A helical glutamine stood out at this site on the transglycosylase from Paenibacillus alvei, where both CDR1 and CDR2 of the starting nanobody met it. All structures and outcomes here were computed, and none was tested experimentally.

Target sequence: MNCTCNQCKHEFDIDVQSRVLFDDVEEMYFTCPKCSEHYRVTVSNTDIRKKIKQIQKATADGNVNRMKKLKKQVNKMVEDLKEEVKNHG

Starting nanobody: EVQLQASGGGLVQPGGSLRLSCAASGIIAIAIFRSWYRQAPGKQREVVATIEDGGDAEYQDSVEGRFTISRDMAKNTVYLQMNSLKPEDTAVYFCNALILWFGIQDYWGQGTQVTVSS

Computed backbone of the complex, before any changes:
Amino acid sequence: MNCTCNQCKHEFDIDVQSRVLFDDVEEMYFTCPKCSEHYRVTVSNTDIRKKIKQIQKATADGNVNRMKKLKKQVNKMVEDLKEEVKNHG
Amino acid sequence: EVQLQASGGGLVQPGGSLRLSCAASGIIAIAIFRSWYRQAPGKQREVVATIEDGGDAEYQDSVEGRFTISRDMAKNTVYLQMNSLKPEDTAVYFCNALILWFGIQDYWGQGTQVTVSS
Repeated sequence: MNCTCNQCKHEFDIDVQSRVLFDDVEEMYFTCPKCSEHYRVTVSNTDIRKKIKQIQKATADGNVNRMKKLKKQVNKMVEDLKEEVKNHG
Repeated sequence: EVQLQASGGGLVQPGGSLRLSCAASGIIAIAIFRSWYRQAPGKQREVVATIEDGGDAEYQDSVEGRFTISRDMAKNTVYLQMNSLKPEDTAVYFCNALILWFGIQDYWGQGTQVTVSS
């Protein structure tokens, strides 16, 4: 996937990486190879990863309503975790 | 943007085998899990198999033991090995990726036709 850096307008192929921030919290991100601008794709923890496995099972079971509910729950959990990451100090 | 390309469909006799491939381009490395679906004429699309980032797979009961989902991380490709094919497996097969990209996103590939007929 190609993109244009918002900061320096350099065009590059996205290379998504991951790192542990603290405890069980992981960040998925990529950087502009020219200016090093950081782009956070998502954050996750054990509870989020566990919820994601539930989405897989609901998918395999064909349970469309449960899939949709679980997807919304994961999106909210990620947003809450982003706020926790901001406040970690 | 994720682009998915499904291939490997064809016409096969009952009891035969096919291997479907779904190559992905773009940011697929952040996919939560990949899936194969199928849709027979006049029927709703249904899930066949899923595989998560850690390698855990789940199968629809009617294909378990006959189909195997797998992936090649280096090629960003997911496979569906279909053995002991039956006429009821006849359908268009689609691949899907569930991706965490600033929220949960679904991406679909174009279908590939599988026909099992004597």

Numbering is sequential along each chain rather than by an antibody scheme, and residues belong to the binder unless marked as the target's.

The first mutant combined G26S in CDR1 with F102H and D106T in CDR3. Gly26 had grazed target Met1, Phe102 had rested on target Arg40 and Val41 with a backbone hydrogen bond to the latter, and Asp106 had paired with target Lys71. The combination was predicted to be deleterious. His102 held no stable contact, and Thr106 replaced the salt bridge with a hydrogen bond, so either may have contributed.

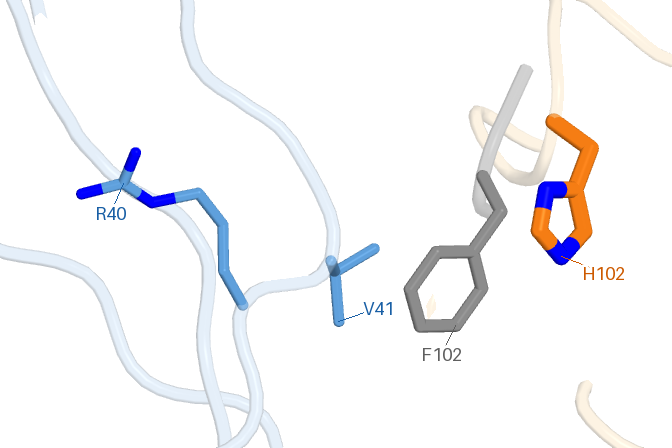
F102H beside target Arg40 and Val41, with the old side chain gray, the new one orange and target residues blue. Each close-up shows one of several predicted models, with close polar atoms joined by dashes; the discussion ignores those that don't recur across predictions.

E52D shortened a CDR2 glutamate that lay against target Lys53 and Gln56 and formed a salt bridge with the lysine. It was computed to be favorable and entered the parent sequence. Aspartate kept only the salt bridge, perhaps making it with less flexibility to lose.

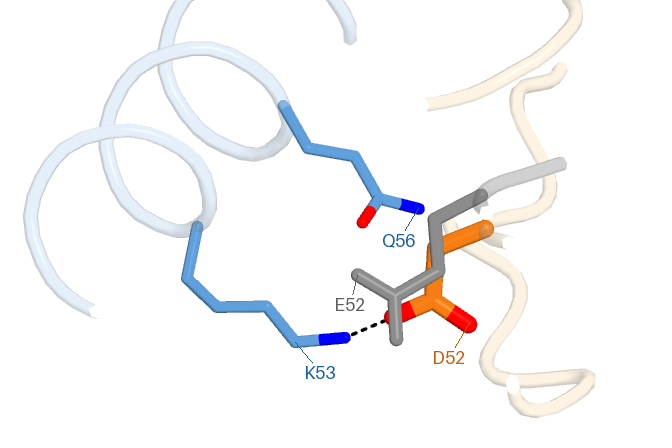
E52D with target Lys53 and Gln56.

S35R, I104T and D106L came together. Ser35 in CDR1 had brushed target Thr59, Ile104 in CDR3 had contacted target Lys71, Val74 and Asn75, and Asp106 had paired with that lysine. The mutant was predicted to be strongly deleterious. It could not be placed reliably on the target, leaving the cause unresolved.

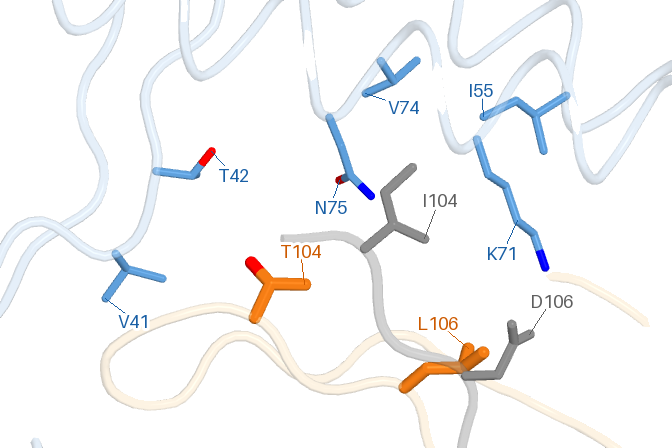
I104T and D106L laid onto the earlier pose, near target Lys71, Val74 and Asn75.

W101G removed a CDR3 tryptophan nestled among target Met1, Ile14, Phe30 and Val41. This was computed to be unfavorable. Glycine only skimmed target Val41 and Thr42, and Phe102 lost its backbone hydrogen bond, suggesting that the indole both covered a hydrophobic patch and steadied the loop.

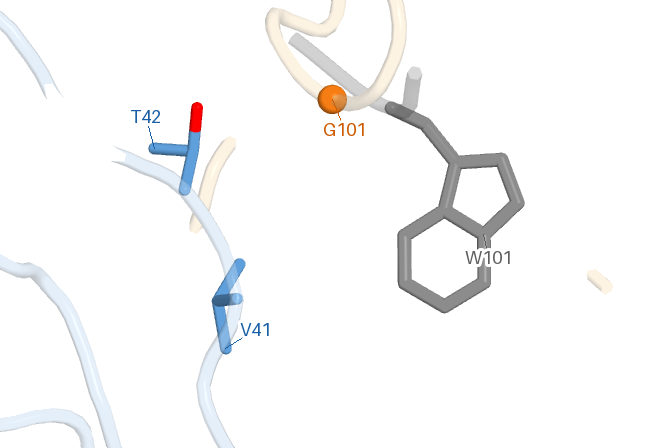
W101G near target Val41 and Thr42, with the old binder laid onto the new pose.

Leu100 in CDR3 leaned on target Thr42, and the edit L100Y was predicted to be deleterious. Tyrosine also reached target Val78, but the backbone bond between Phe102 and target Val41 disappeared. The larger ring may have nudged the loop off that strand.

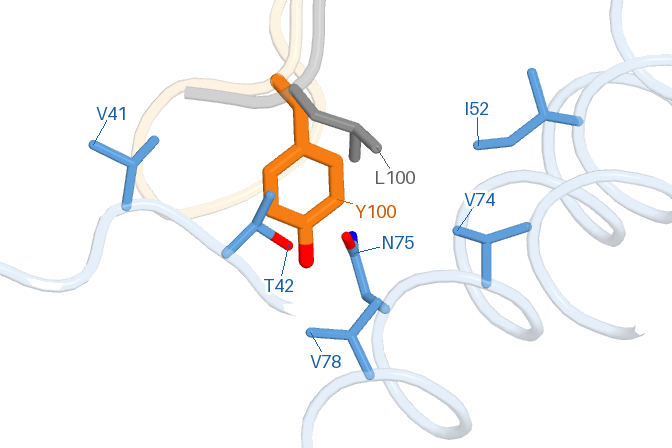
L100Y with target Val41, Thr42 and Val78.

I104L altered the residue that sat against target Lys71 and Val74 and made a backbone hydrogen bond to target Asn75. Predicted to be beneficial, it was carried forward. Leucine had the same partners, so the contacts did not explain the gain.

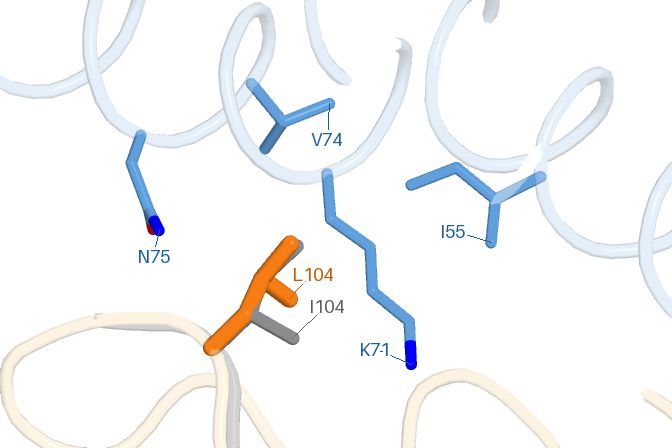
I104L with target Lys71, Val74 and Asn75.

L98M, W101G and G103R changed CDR3 where Leu98 met target Lys71, Trp101 covered the hydrophobic patch and Gly103 grazed target Asn75. Together they were computed to be highly unfavorable. Met98 added target Ile55 and the Gly101 backbone bonded to target Thr42, but Phe102 lost its bond to target Val41. That echoed W101G alone, though the other edits may have shared the cost.

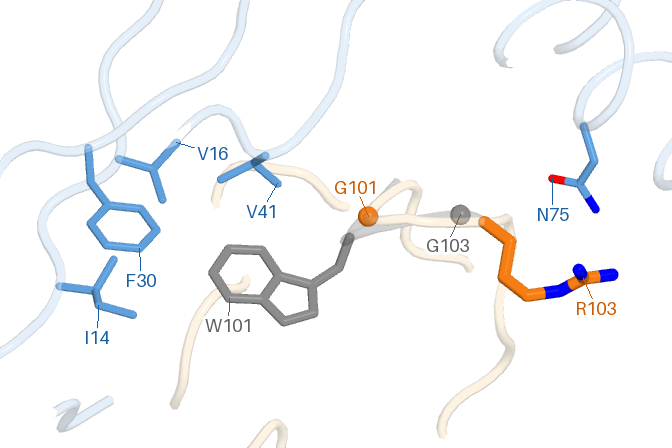
W101G and G103R with target Ile14, Val16, Phe30, Val41 and Asn75.

G54D put an acid at a CDR2 position with no lasting target contact. It was predicted to be about neutral and was not kept. Asp54 formed a salt bridge with target Lys53, possibly redundant because Asp52 already paired with that lysine.

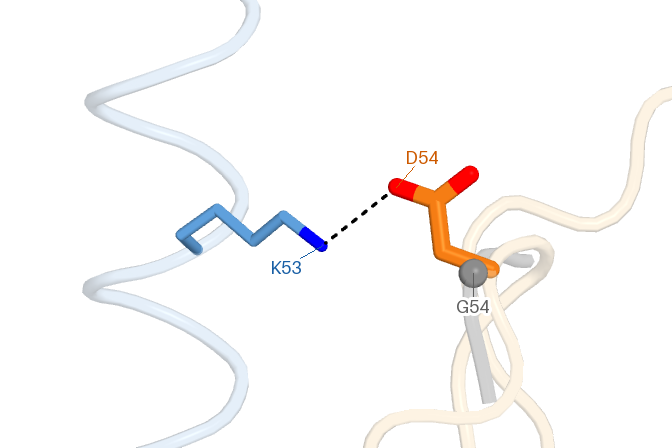
G54D with target Lys53.

F102D replaced the ring lying on target Phe30, Arg40 and Val41. The edit was computed to be unfavorable. Aspartate paired with target Lys82 but sat near the like charge of target Glu79, and the backbone bond was gone. An ion pair apparently could not substitute for the ring's fit against the strand.

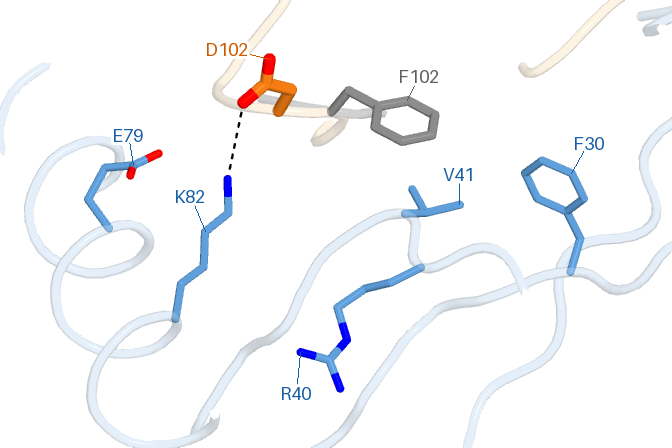
F102D with target Phe30, Arg40, Val41, Glu79 and Lys82.

W101G recurred in the parent sequence carrying Leu104, where the tryptophan touched target Ile14, Val16, Phe30 and Val41. Here it was predicted to be strongly deleterious. Glycine hardly reached the target, and Phe102 lost its backbone bond and its packing with target Phe30 and Arg40, again implying that Trp101 supported its neighbor.

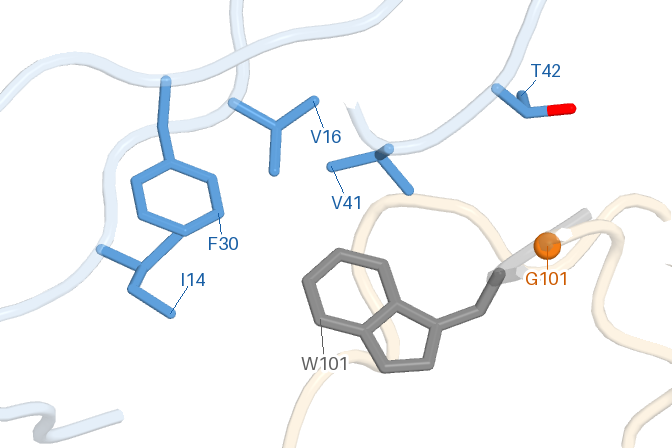
W101G with target Ile14, Val16, Phe30, Val41 and Thr42.

A29S, at a CDR1 alanine with no persistent target partner, was computed to be essentially neutral and was set aside. Serine found no partner either, which probably explained the indifference.

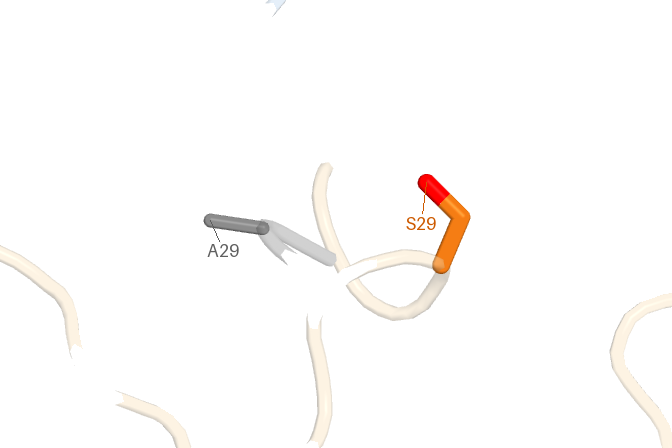
A29S with the old binder laid onto the new pose and no target residue close enough to draw.

G103R was then made alone, at the glycine that brushed target Asn75. It was predicted to be deleterious. Arginine touched that residue just as lightly, while Phe102 slipped off target Phe30 and Arg40. A long, charged side chain may have disturbed the loop.

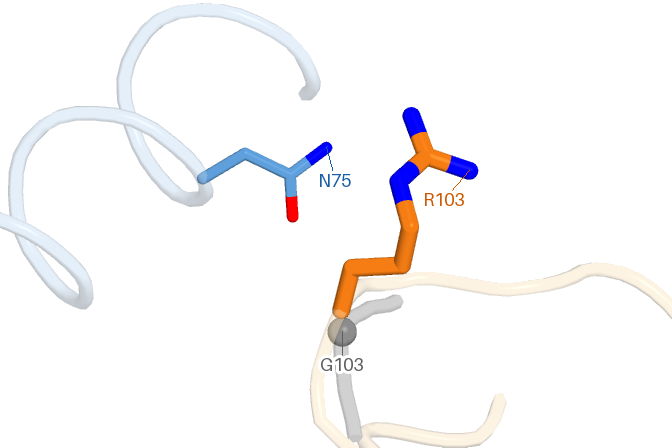
G103R with target Asn75.

D56Y replaced a CDR2 aspartate that paired with target Lys53 and made a backbone hydrogen bond to target Gln56. The computed effect was roughly neutral, and the parent sequence stood. Tyrosine kept the backbone bond and lay against that glutamine, perhaps offsetting the lost salt bridge.

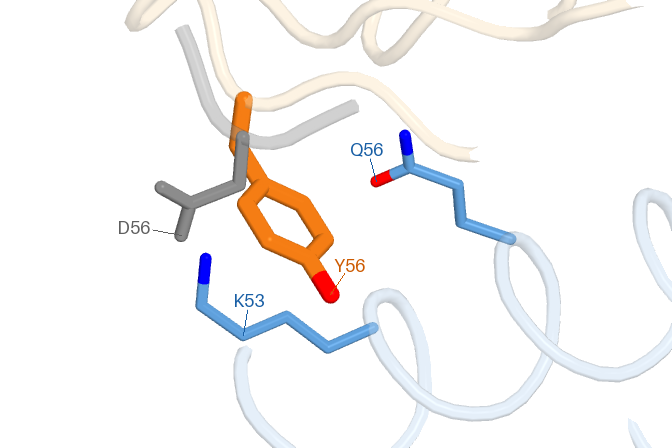
D56Y with target Lys53 and Gln56.

I32Y, I51P and L100F spanned the three CDRs, at residues that had touched target Ile52, Gln56 (faintly) and Thr42, respectively. This mutant was computed to be unfavorable. Tyr32 kept its partner, Pro51 gained a backbone bond to target Gln56, and Phe100 added target Val74 and Val78. Thr50, however, lost its hold on target Gln56, a possible cost that could not be traced to one edit.

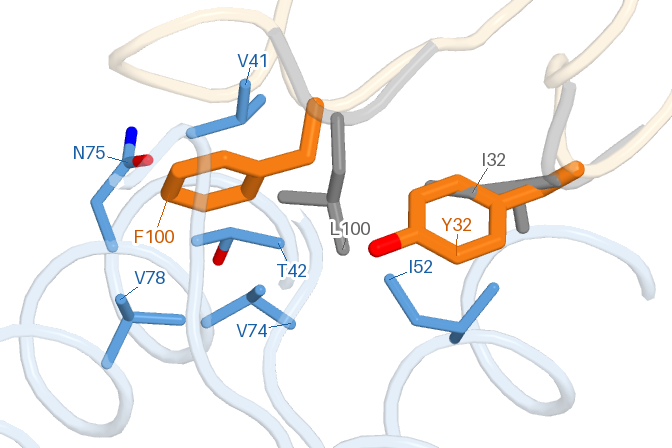
L100F and I32Y with target Thr42, Ile52, Val74 and Val78.

A29S, W101L and F102G changed the uninvolved alanine and both aromatics lying over target Phe30 and Val41. The set was predicted to be deleterious. Leu101 and Gly102 made only glancing contacts. Since A29S alone had been neutral, the loss of one or both rings was the likely cause.

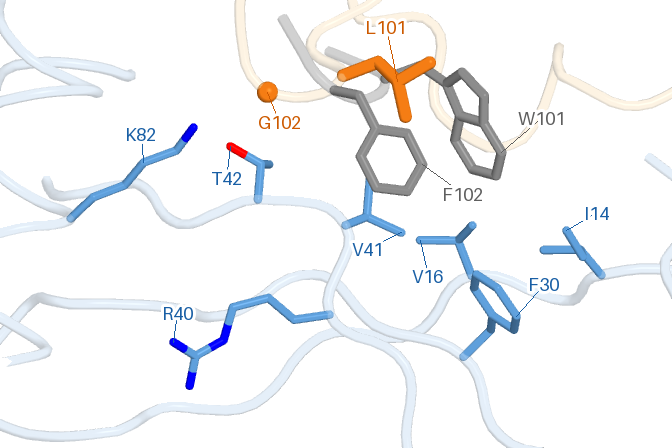
W101L and F102G with target Ile14, Val16, Phe30, Arg40 and Val41.

I32L, D56Q and E58L all faced a target helix. Ile32 had touched target Ile52, Asp56 target Lys53 and Gln56, and Glu58 of CDR2 target Gln56 and Ala60. The mutant was computed to be favorable and became the parent sequence. Leu32 kept its partner, binder Gln56 kept the backbone bond without the salt bridge, and Leu58 added target Lys57. Leucine may have suited that helix face better than glutamate, but no edit was isolated.

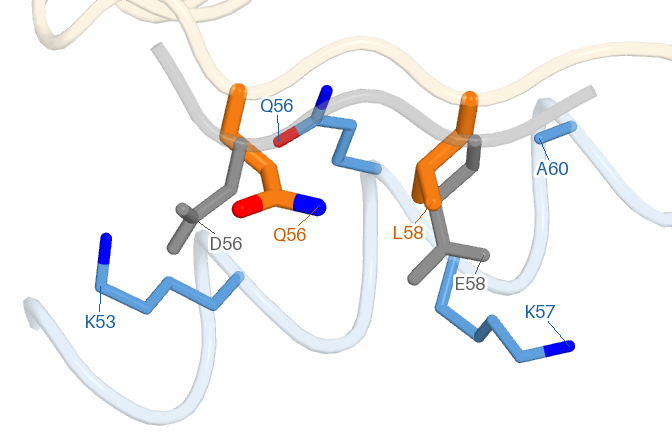
E58L and D56Q with target Lys53, Gln56, Lys57 and Ala60.

L98K introduced a positive charge where leucine had rested on target Lys71. It was predicted to be severely deleterious. Lys98 lay against target Ile55 instead, and Leu104 lost packing with target Val74 and Asn75. Repulsion from the target lysine or partial burial of the charge could have been responsible.

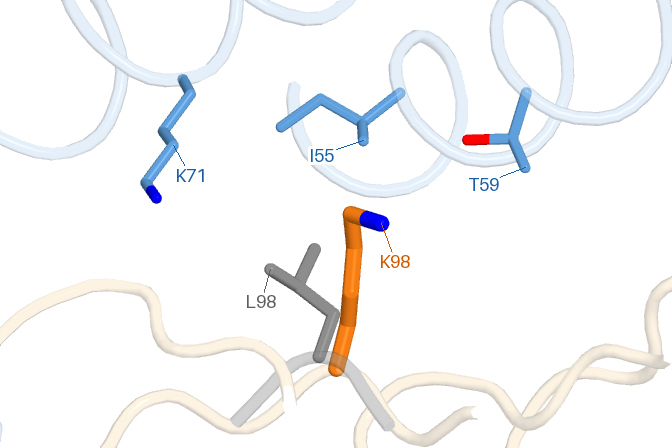
L98K with target Ile55, Thr59 and Lys71.

G54D, W101G and G103R were combined, altering the free CDR2 glycine, the tryptophan on the hydrophobic patch and the glycine near target Asn75. The result was computed to be unfavorable. Asp54 paired with target Lys53 and Gly101 bonded to target Thr42, but Phe102 left target Arg40 and Val41. The new polar contacts seemingly could not offset two edits that had each been unfavorable alone.

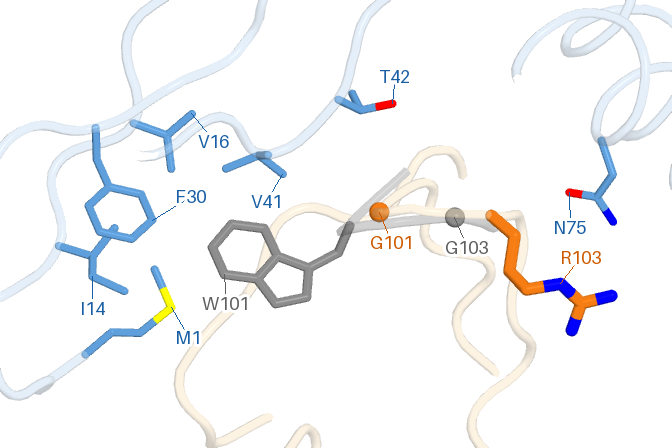
W101G and G103R with target Met1, Ile14, Phe30, Val41, Thr42 and Asn75.

G103V added a branched side chain at the glycine skimming target Asn75. Predicted to be about neutral, it was not adopted. Valine made similarly faint contact, and Phe102 lost packing with target Arg40 only. The position therefore seemed to tolerate a small side chain better than arginine.

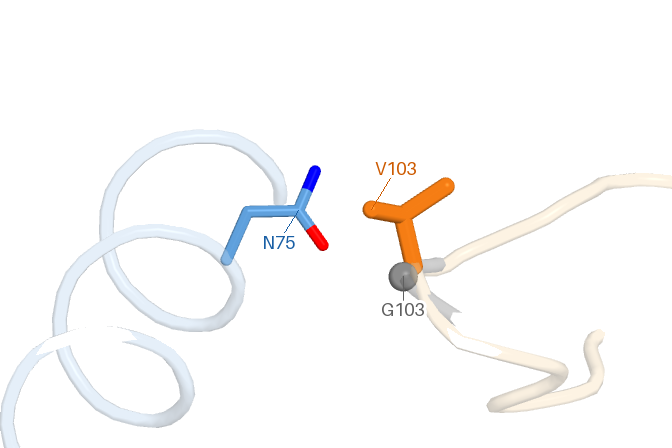
G103V with target Asn75.

The best design carried I32L, E52D, D56Q, E58L and I104L. It was computed to be far more favorable than the start, with a confidently predicted interface.

Final nanobody: EVQLQASGGGLVQPGGSLRLSCAASGIIAIALFRSWYRQAPGKQREVVATIDDGGQALYQDSVEGRFTISRDMAKNTVYLQMNSLKPEDTAVYFCNALILWFGLQDYWGQGTQVTVSS

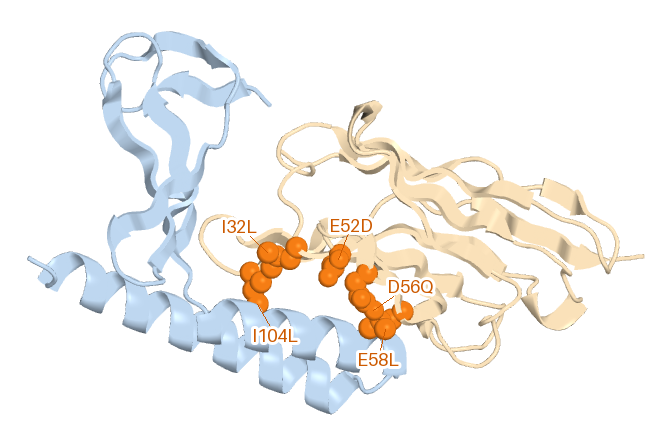
The final complex, with the target pale blue, the binder pale orange and side chains that differ from the start as orange spheres.

The predictions favored a binder with aromatic Trp101 on the patch around target Ile14, Phe30 and Val41, and Phe102 against target Arg40 and Val41, its backbone bonded to the valine. Along the helix bearing target Lys71, Val74 and Asn75, they favored leucine at binder positions 98 and 104. Asp106 supplied a salt bridge there, though it was never edited alone.

On the helix around target Gln56, the unedited Phe33, Val47 and Thr50 provided packing. The predictions preferred aspartate to glutamate at binder position 52, although its salt bridge was not among the final contacts, and favored Leu32, Gln56 and Leu58 as a set. Binder positions 29, 54 and 56 tolerated the single edits tried, as did 103 with valine. The predictions argued against removing either CDR3 ring at 101 or 102, and against lysine at 98, tyrosine at 100 or arginine at 103. New contacts never made up for losing the backbone bond to target Val41.